Researcher: The target is pyridoxamine 5'-phosphate oxidase from Micrococcaceae, or possibly one domain of it: MMFEHDNPILELTDDQSWKLLKNTSHGRIVLTAAGETDIFPINYMVHDAVLLMRSAPGTKLAEITINENVVFETDGITSEEAWSVVVKGTARVLQSGEEIAEAESLGLKTWIPTMKDFYIEVKPERISGRHFILGDQPERF

The starting design is an 86-residue minibinder: GEAAEEFREALYQLARAIAAVIRKYFRRNPGMSSKRRRRLVDAIFKIIVNNIAKREELIEDYGFSPEEADELIRRAREILEEALEQ

How does it sit?

Modeller: All structures and binding effects here are computed, not measured. The binder's first helix runs from target M115 past P57, G58 and the T59–I66 helix to A34 and E36. Its second helix also lies against that target helix and reaches V93–Q95 and F118. Its third meets target I112, T114 and K116. This design is our first reference, and each round mutates the current reference and is compared with it.

Researcher: Binder K54, in a loop, only grazes target G97. What does K54→R do?

Modeller: Predicted affinity is about level, so the reference stays. Arginine hydrogen-bonds to the backbone of target Q95, with no evident benefit.

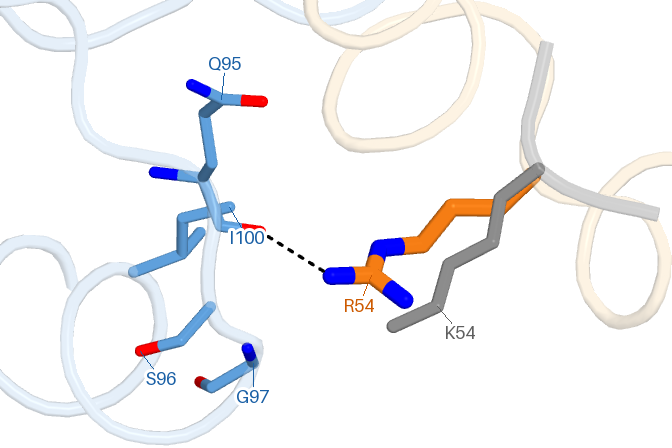
K54→R beside target Q95, G97 and I100, with the old side chain gray, the new one orange and target residues blue. Here and below, any dashes link polar atoms that lie close in one sampled model; the text counts only contacts that most of the models share.

Researcher: In the binder's first helix, I18 rests against target L61 and A62. What about I18→N?

Modeller: It is predicted to bind more tightly and becomes the reference. Asparagine keeps touching A62 and hydrogen-bonds to the target backbone at G58 and A62. Binder L14 also gains contact with target L61, and V21 with target A62. The amide probably satisfies backbone groups that a hydrocarbon side chain can only cover.

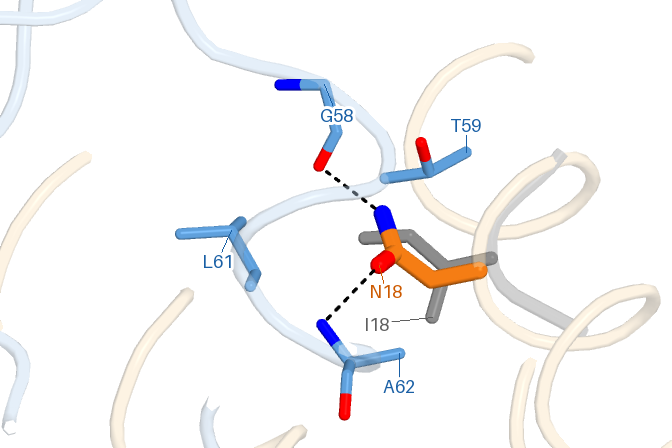
I18→N with target G58, T59, L61 and A62.

Researcher: Further along that helix, Y25 lies on target A34 and I66. And Y25→H?

Modeller: The predicted effect is neutral, and tyrosine stays. Histidine touches the same residues, so a smaller ring seems sufficient.

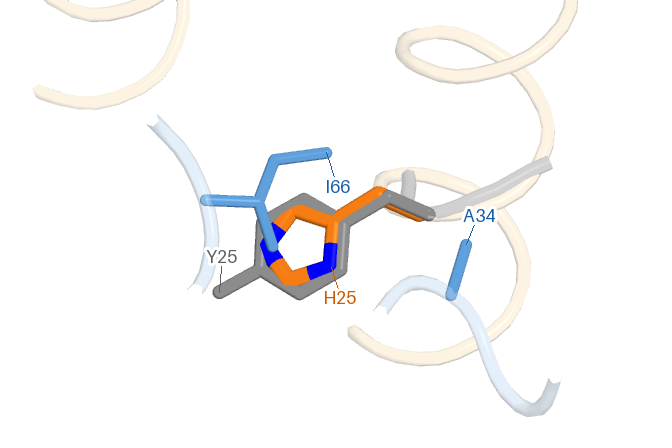
Y25→H with target A34 and I66.

Researcher: Binder I44, in the second helix, meets target A62 and T65. How does I44→V fare?

Modeller: Predicted binding hardly moves, so we keep isoleucine. Valine retains those contacts and binder I22 now reaches target A62, perhaps making up for the missing carbon.

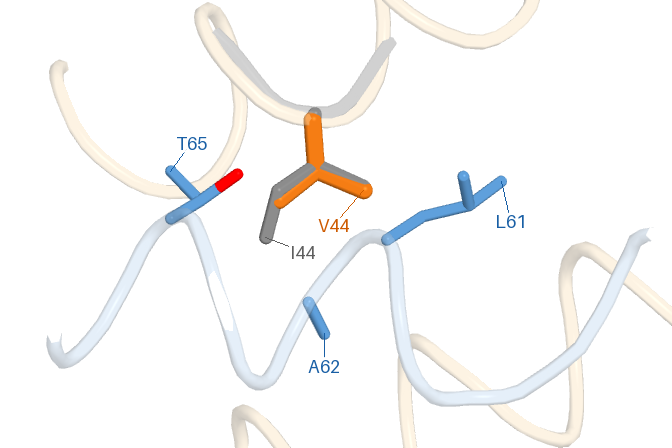
I44→V with target L61, A62 and T65.

Researcher: Next come K24→Q and N51→D together. Binder K24 touches target A34 and forms a salt bridge with E36, while N51 hydrogen-bonds to the backbone of target L94 and touches F118.

Modeller: The pair is predicted to destabilize the complex and is dropped. Q24 keeps only A34, though binder R28 takes up a salt bridge with E36. D51 trades its old contacts for target I100 and a salt bridge with K116, and binder N50 no longer nestles against Q95. Placing a charge beside nonpolar residues may be costly, but either mutation could be responsible.

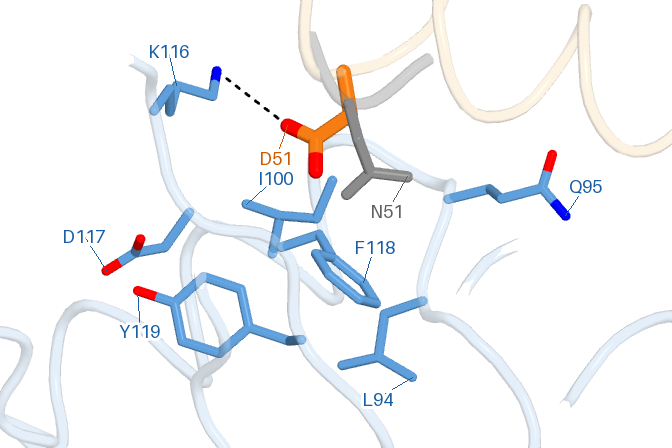
N51→D among target L94, Q95, I100, K116 and F118.

Researcher: In the second helix, I47 sits on target V93 and Q95, and N50 hydrogen-bonds to Q95. What follows from I47→K with N50→D?

Modeller: Predicted affinity is similar, and neither is adopted. The binder shifts: K47 meets target T65 and forms a salt bridge with E68, while D50 only brushes Q95. Binder F7 and A10 reach target F118, but N18 loses its bond to G58. Gains and losses may cancel.

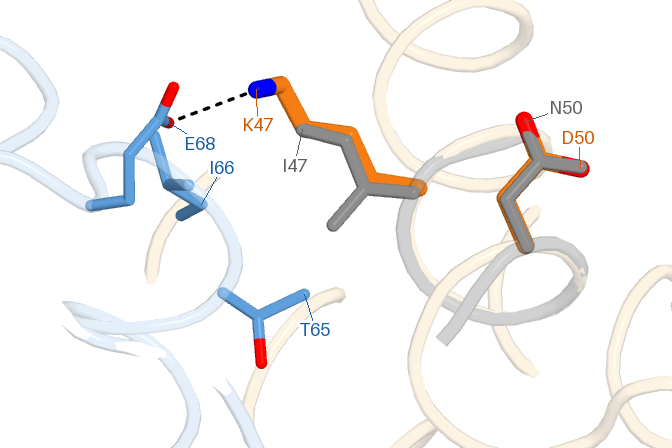
I47→K and N50→D with target T65, I66 and E68, the old binder overlaid on the new pose.

Researcher: Binder R28, late in the first helix, touches target A34 and G35 and hydrogen-bonds to the A34 backbone. What about R28→Q?

Modeller: There is little predicted change, so arginine remains. Glutamine hydrogen-bonds to the backbone of both residues, suggesting that this loop can be engaged without a positive charge.

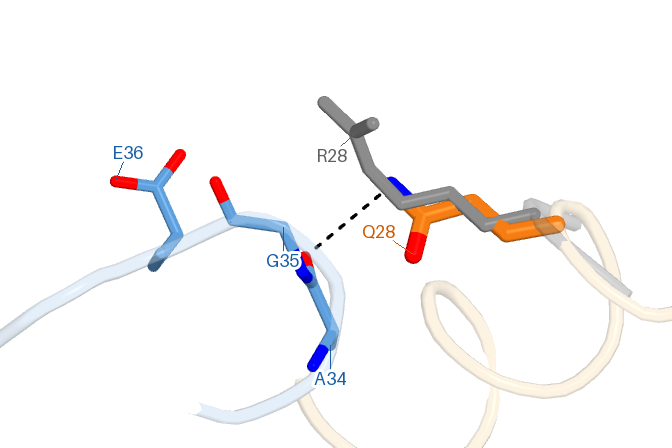
R28→Q with target A34, G35 and E36.

Researcher: Binder N18 hydrogen-bonds to the target backbone at G58 and A62. What happens with N18→L?

Modeller: Predicted affinity falls, and asparagine stays. Leucine lies against target T59, L61 and A62 but cannot make those bonds. With both isoleucine and leucine trailing asparagine, polar contact with the backbone seems more valuable here than nonpolar bulk.

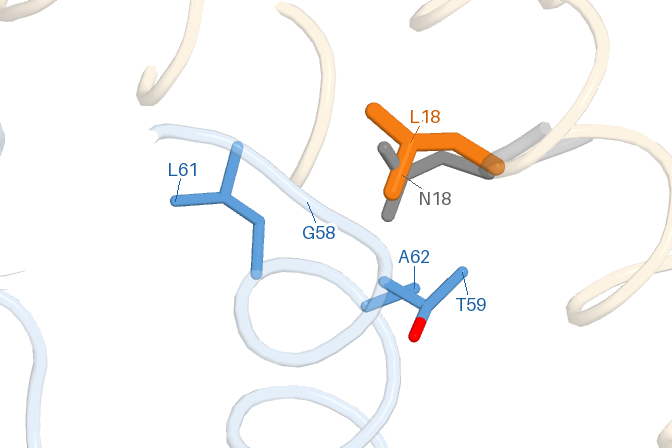
N18→L with target G58, T59, L61 and A62.

Researcher: And N50→D alone, where the binder's asparagine rests on target Q95 and hydrogen-bonds to it?

Modeller: It is predicted to bind about as well, leaving the reference unchanged. Aspartate preserves both interactions, plausibly because it too can accept a hydrogen bond from glutamine.

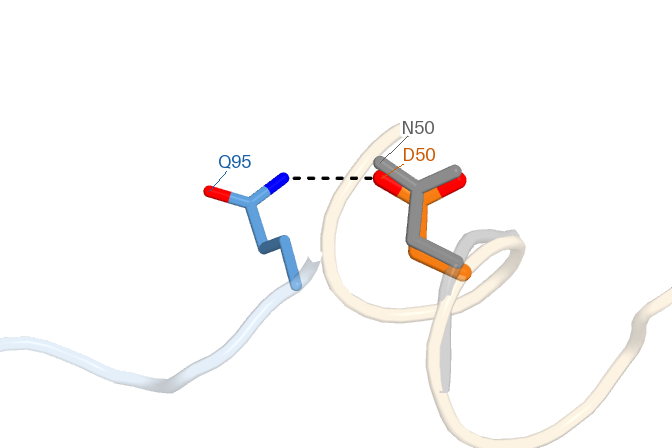
N50→D with target Q95.

Researcher: Binder I52, in the second helix, touches target P57 and M115. What does I52→V give?

Modeller: A neutral predicted effect, so it is not kept. Valine holds M115 and swaps P57 for F118, which binder I47 also reaches. This nonpolar patch appears to tolerate some rearrangement.

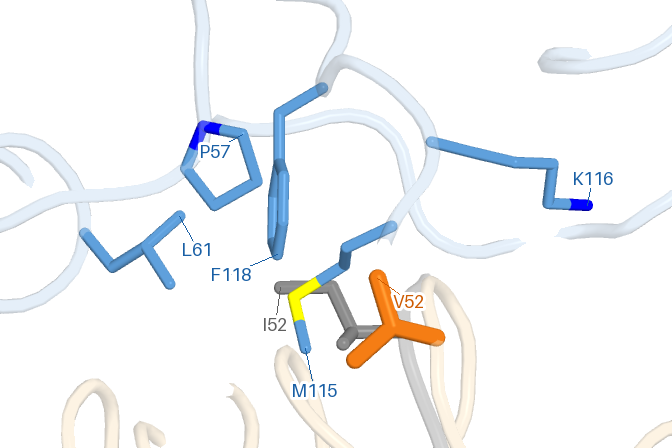
I52→V with target P57, M115 and F118.

Researcher: In the first helix, V21 sits against target T59 and A62. How about V21→D?

Modeller: The design is predicted to bind far more weakly, so valine stays. Aspartate touches only T59, and binder L14 and N18 lose their packing on target L61 and A62, respectively. Partly burying a carboxylate near target E63 is a likely penalty.

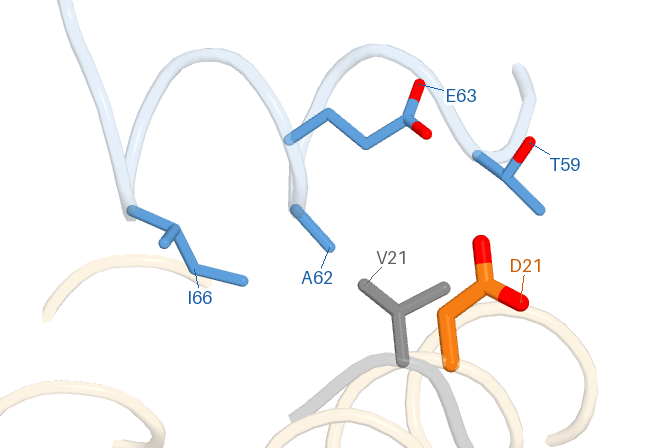
V21→D with target T59, A62, E63 and I66.

Researcher: Returning to binder I44, on target A62 and T65, what does I44→L do?

Modeller: Predicted affinity holds steady, as does the reference. Leucine exchanges T65 for target L61, and binder I22 reaches target A62 and I66. The exact branching seems unimportant.

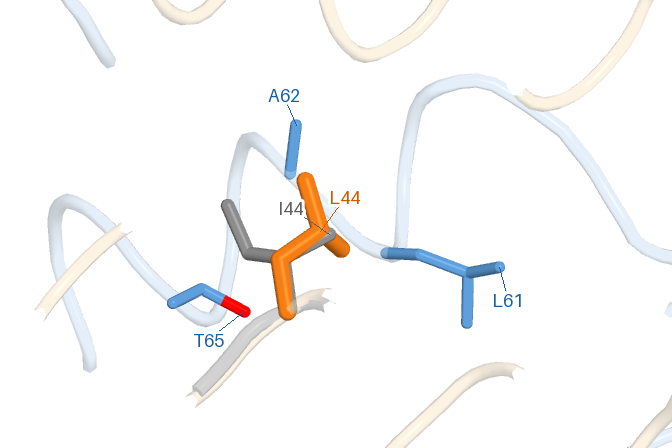
I44→L with target L61, A62 and T65.

Researcher: Now N51→A with E57→W. Binder N51 bonds to the target L94 backbone and touches F118, while E57, in the third helix, forms a salt bridge with target K116.

Modeller: Together they are predicted to stabilize the complex, and both join N18 in the reference. Alanine only skims target V93, L94, I100 and F118, while tryptophan lies on I100 and K116. Binder D61 takes over the K116 salt bridge, I52 gains target F118, and K54 bonds to the Q95 backbone. A less polar face may suit this patch, but neither mutation can be credited alone.

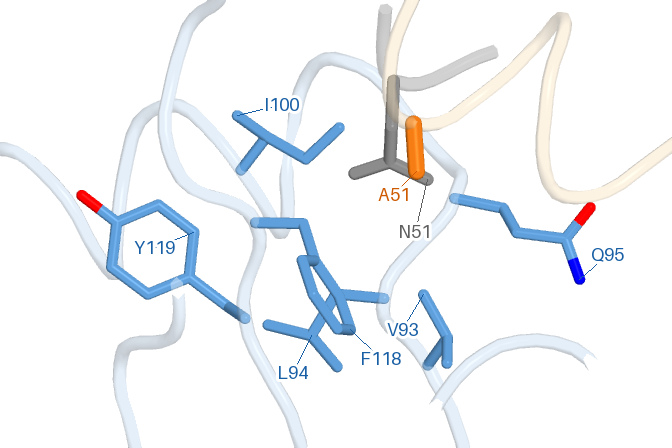
N51→A among target V93, L94, Q95, I100 and F118.

Researcher: Binder I52 now touches target P57, M115 and F118, and K54 bonds to the Q95 backbone. What if I52→V and K54→R come together?

Modeller: Predicted binding is much the same, and neither is carried forward. Valine loses F118 and arginine keeps the backbone bond. Both are conservative swaps, and each was also predicted to be neutral earlier.

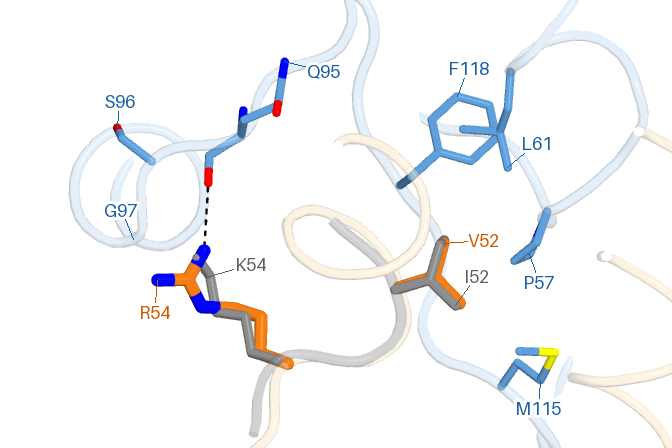
I52→V and K54→R with target P57, Q95, M115 and F118.

Researcher: Binder L11, in the first helix, touches target M115, and W57 covers target I100 and K116. What about L11→F with W57→M?

Modeller: The predicted effect is negligible, so the reference stands. Phenylalanine stays on M115, while methionine finds no lasting target contact. Tryptophan's packing may be dispensable, or other changes, such as binder I48 reaching target L61, may compensate. The contacts don't settle it.

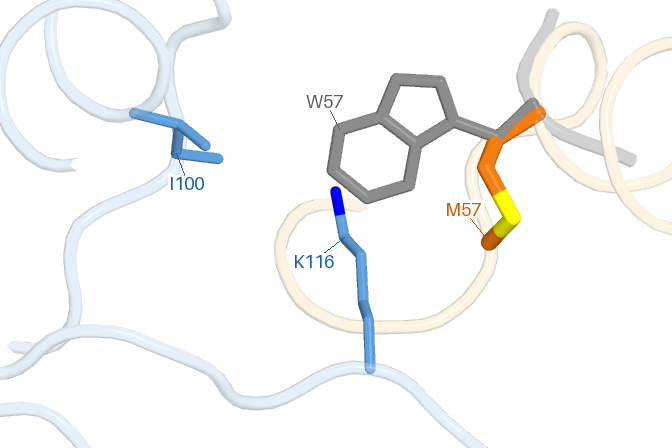
W57→M with target I100 and K116.

Researcher: Binder I44 still meets target A62 and T65. How does I44→V do in this reference?

Modeller: Again, predicted affinity barely changes, and isoleucine remains. Valine makes the same contacts, so the extra carbon appears to add little.

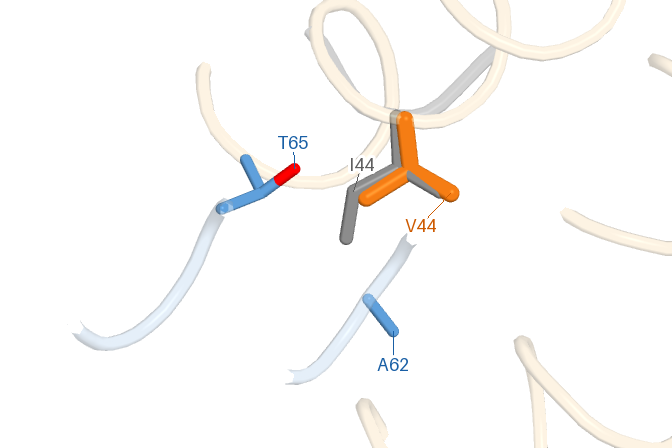
I44→V with target A62 and T65.

Researcher: What about V21→Q, at the binder valine lying on target T59 and A62?

Modeller: Predicted affinity falls sharply, and the mutation is discarded. Glutamine leaves T59 and touches target A62 and E63. It is uncharged, so charge alone is unlikely to explain this position. The site probably prefers a compact nonpolar group.

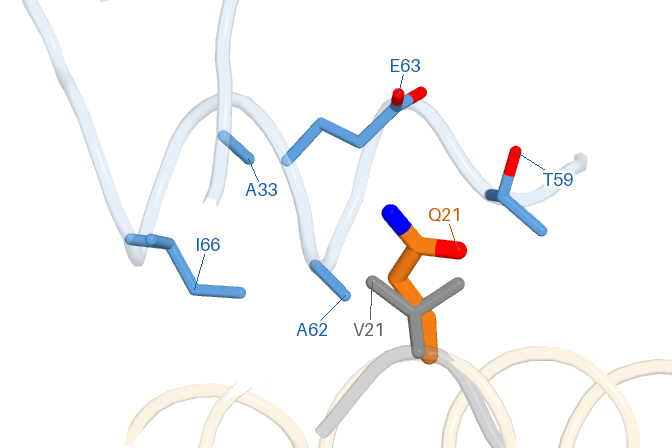
V21→Q with target T59, A62, E63 and I66.

Researcher: And E6→Q with V21→N? Binder E6, early in the first helix, just grazes target T114, and V21 sits on T59 and A62.

Modeller: The predicted effect is strongly negative, so neither is kept. Q6 still only grazes T114, while N21 retains T59 and loses A62. The mutations aren't separated, but the aspartate and glutamine results point to position 21, where a polar group probably sheds water without gaining a hydrogen bond in return.

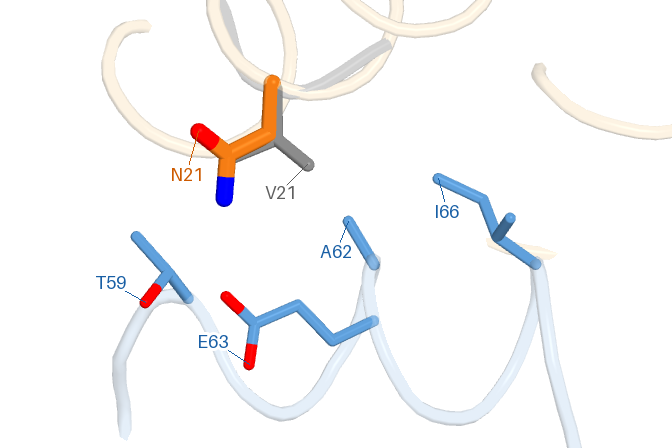
V21→N with target T59, A62, E63 and I66.

Researcher: Which design comes out best overall?

Modeller: The one carrying I18→N, N51→A and E57→W. It is predicted to bind more tightly than the start, and its interface is modelled with confidence.

Its sequence is: GEAAEEFREALYQLARANAAVIRKYFRRNPGMSSKRRRRLVDAIFKIIVNAIAKREWLIEDYGFSPEEADELIRRAREILEEALEQ

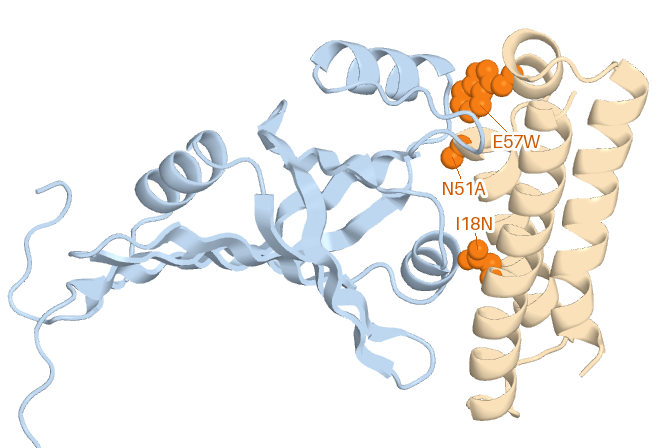
The final complex, with the target pale blue, the binder pale orange and side chains that differ from the start as orange spheres.

Researcher: What does this target want from a binder?

Modeller: The clearest predicted preferences lie along the target's G58–A62 stretch. They favor asparagine at binder position 18, bonding to the backbone, and a compact nonpolar residue such as valine at 21, against T59 and A62.

Around that centre, binder F7, A10, L11, L14 and I52 cover the target patch formed by P57, L61, M115 and F118, while Y25, L40, I44 and I47 line the target helix. The predictions tolerate either ring tried at 25 and similar aliphatic residues at 44 and 52. At the edges, they accept either polar option at 28, 50 and 54. They also favor alanine at 51 and tryptophan at 57 as a pair, with binder D61 meeting target K116.

Above all, the predictions argue against polar or charged residues at 21. They also disfavor leucine or isoleucine at 18, and glutamine at 24 combined with aspartate at 51.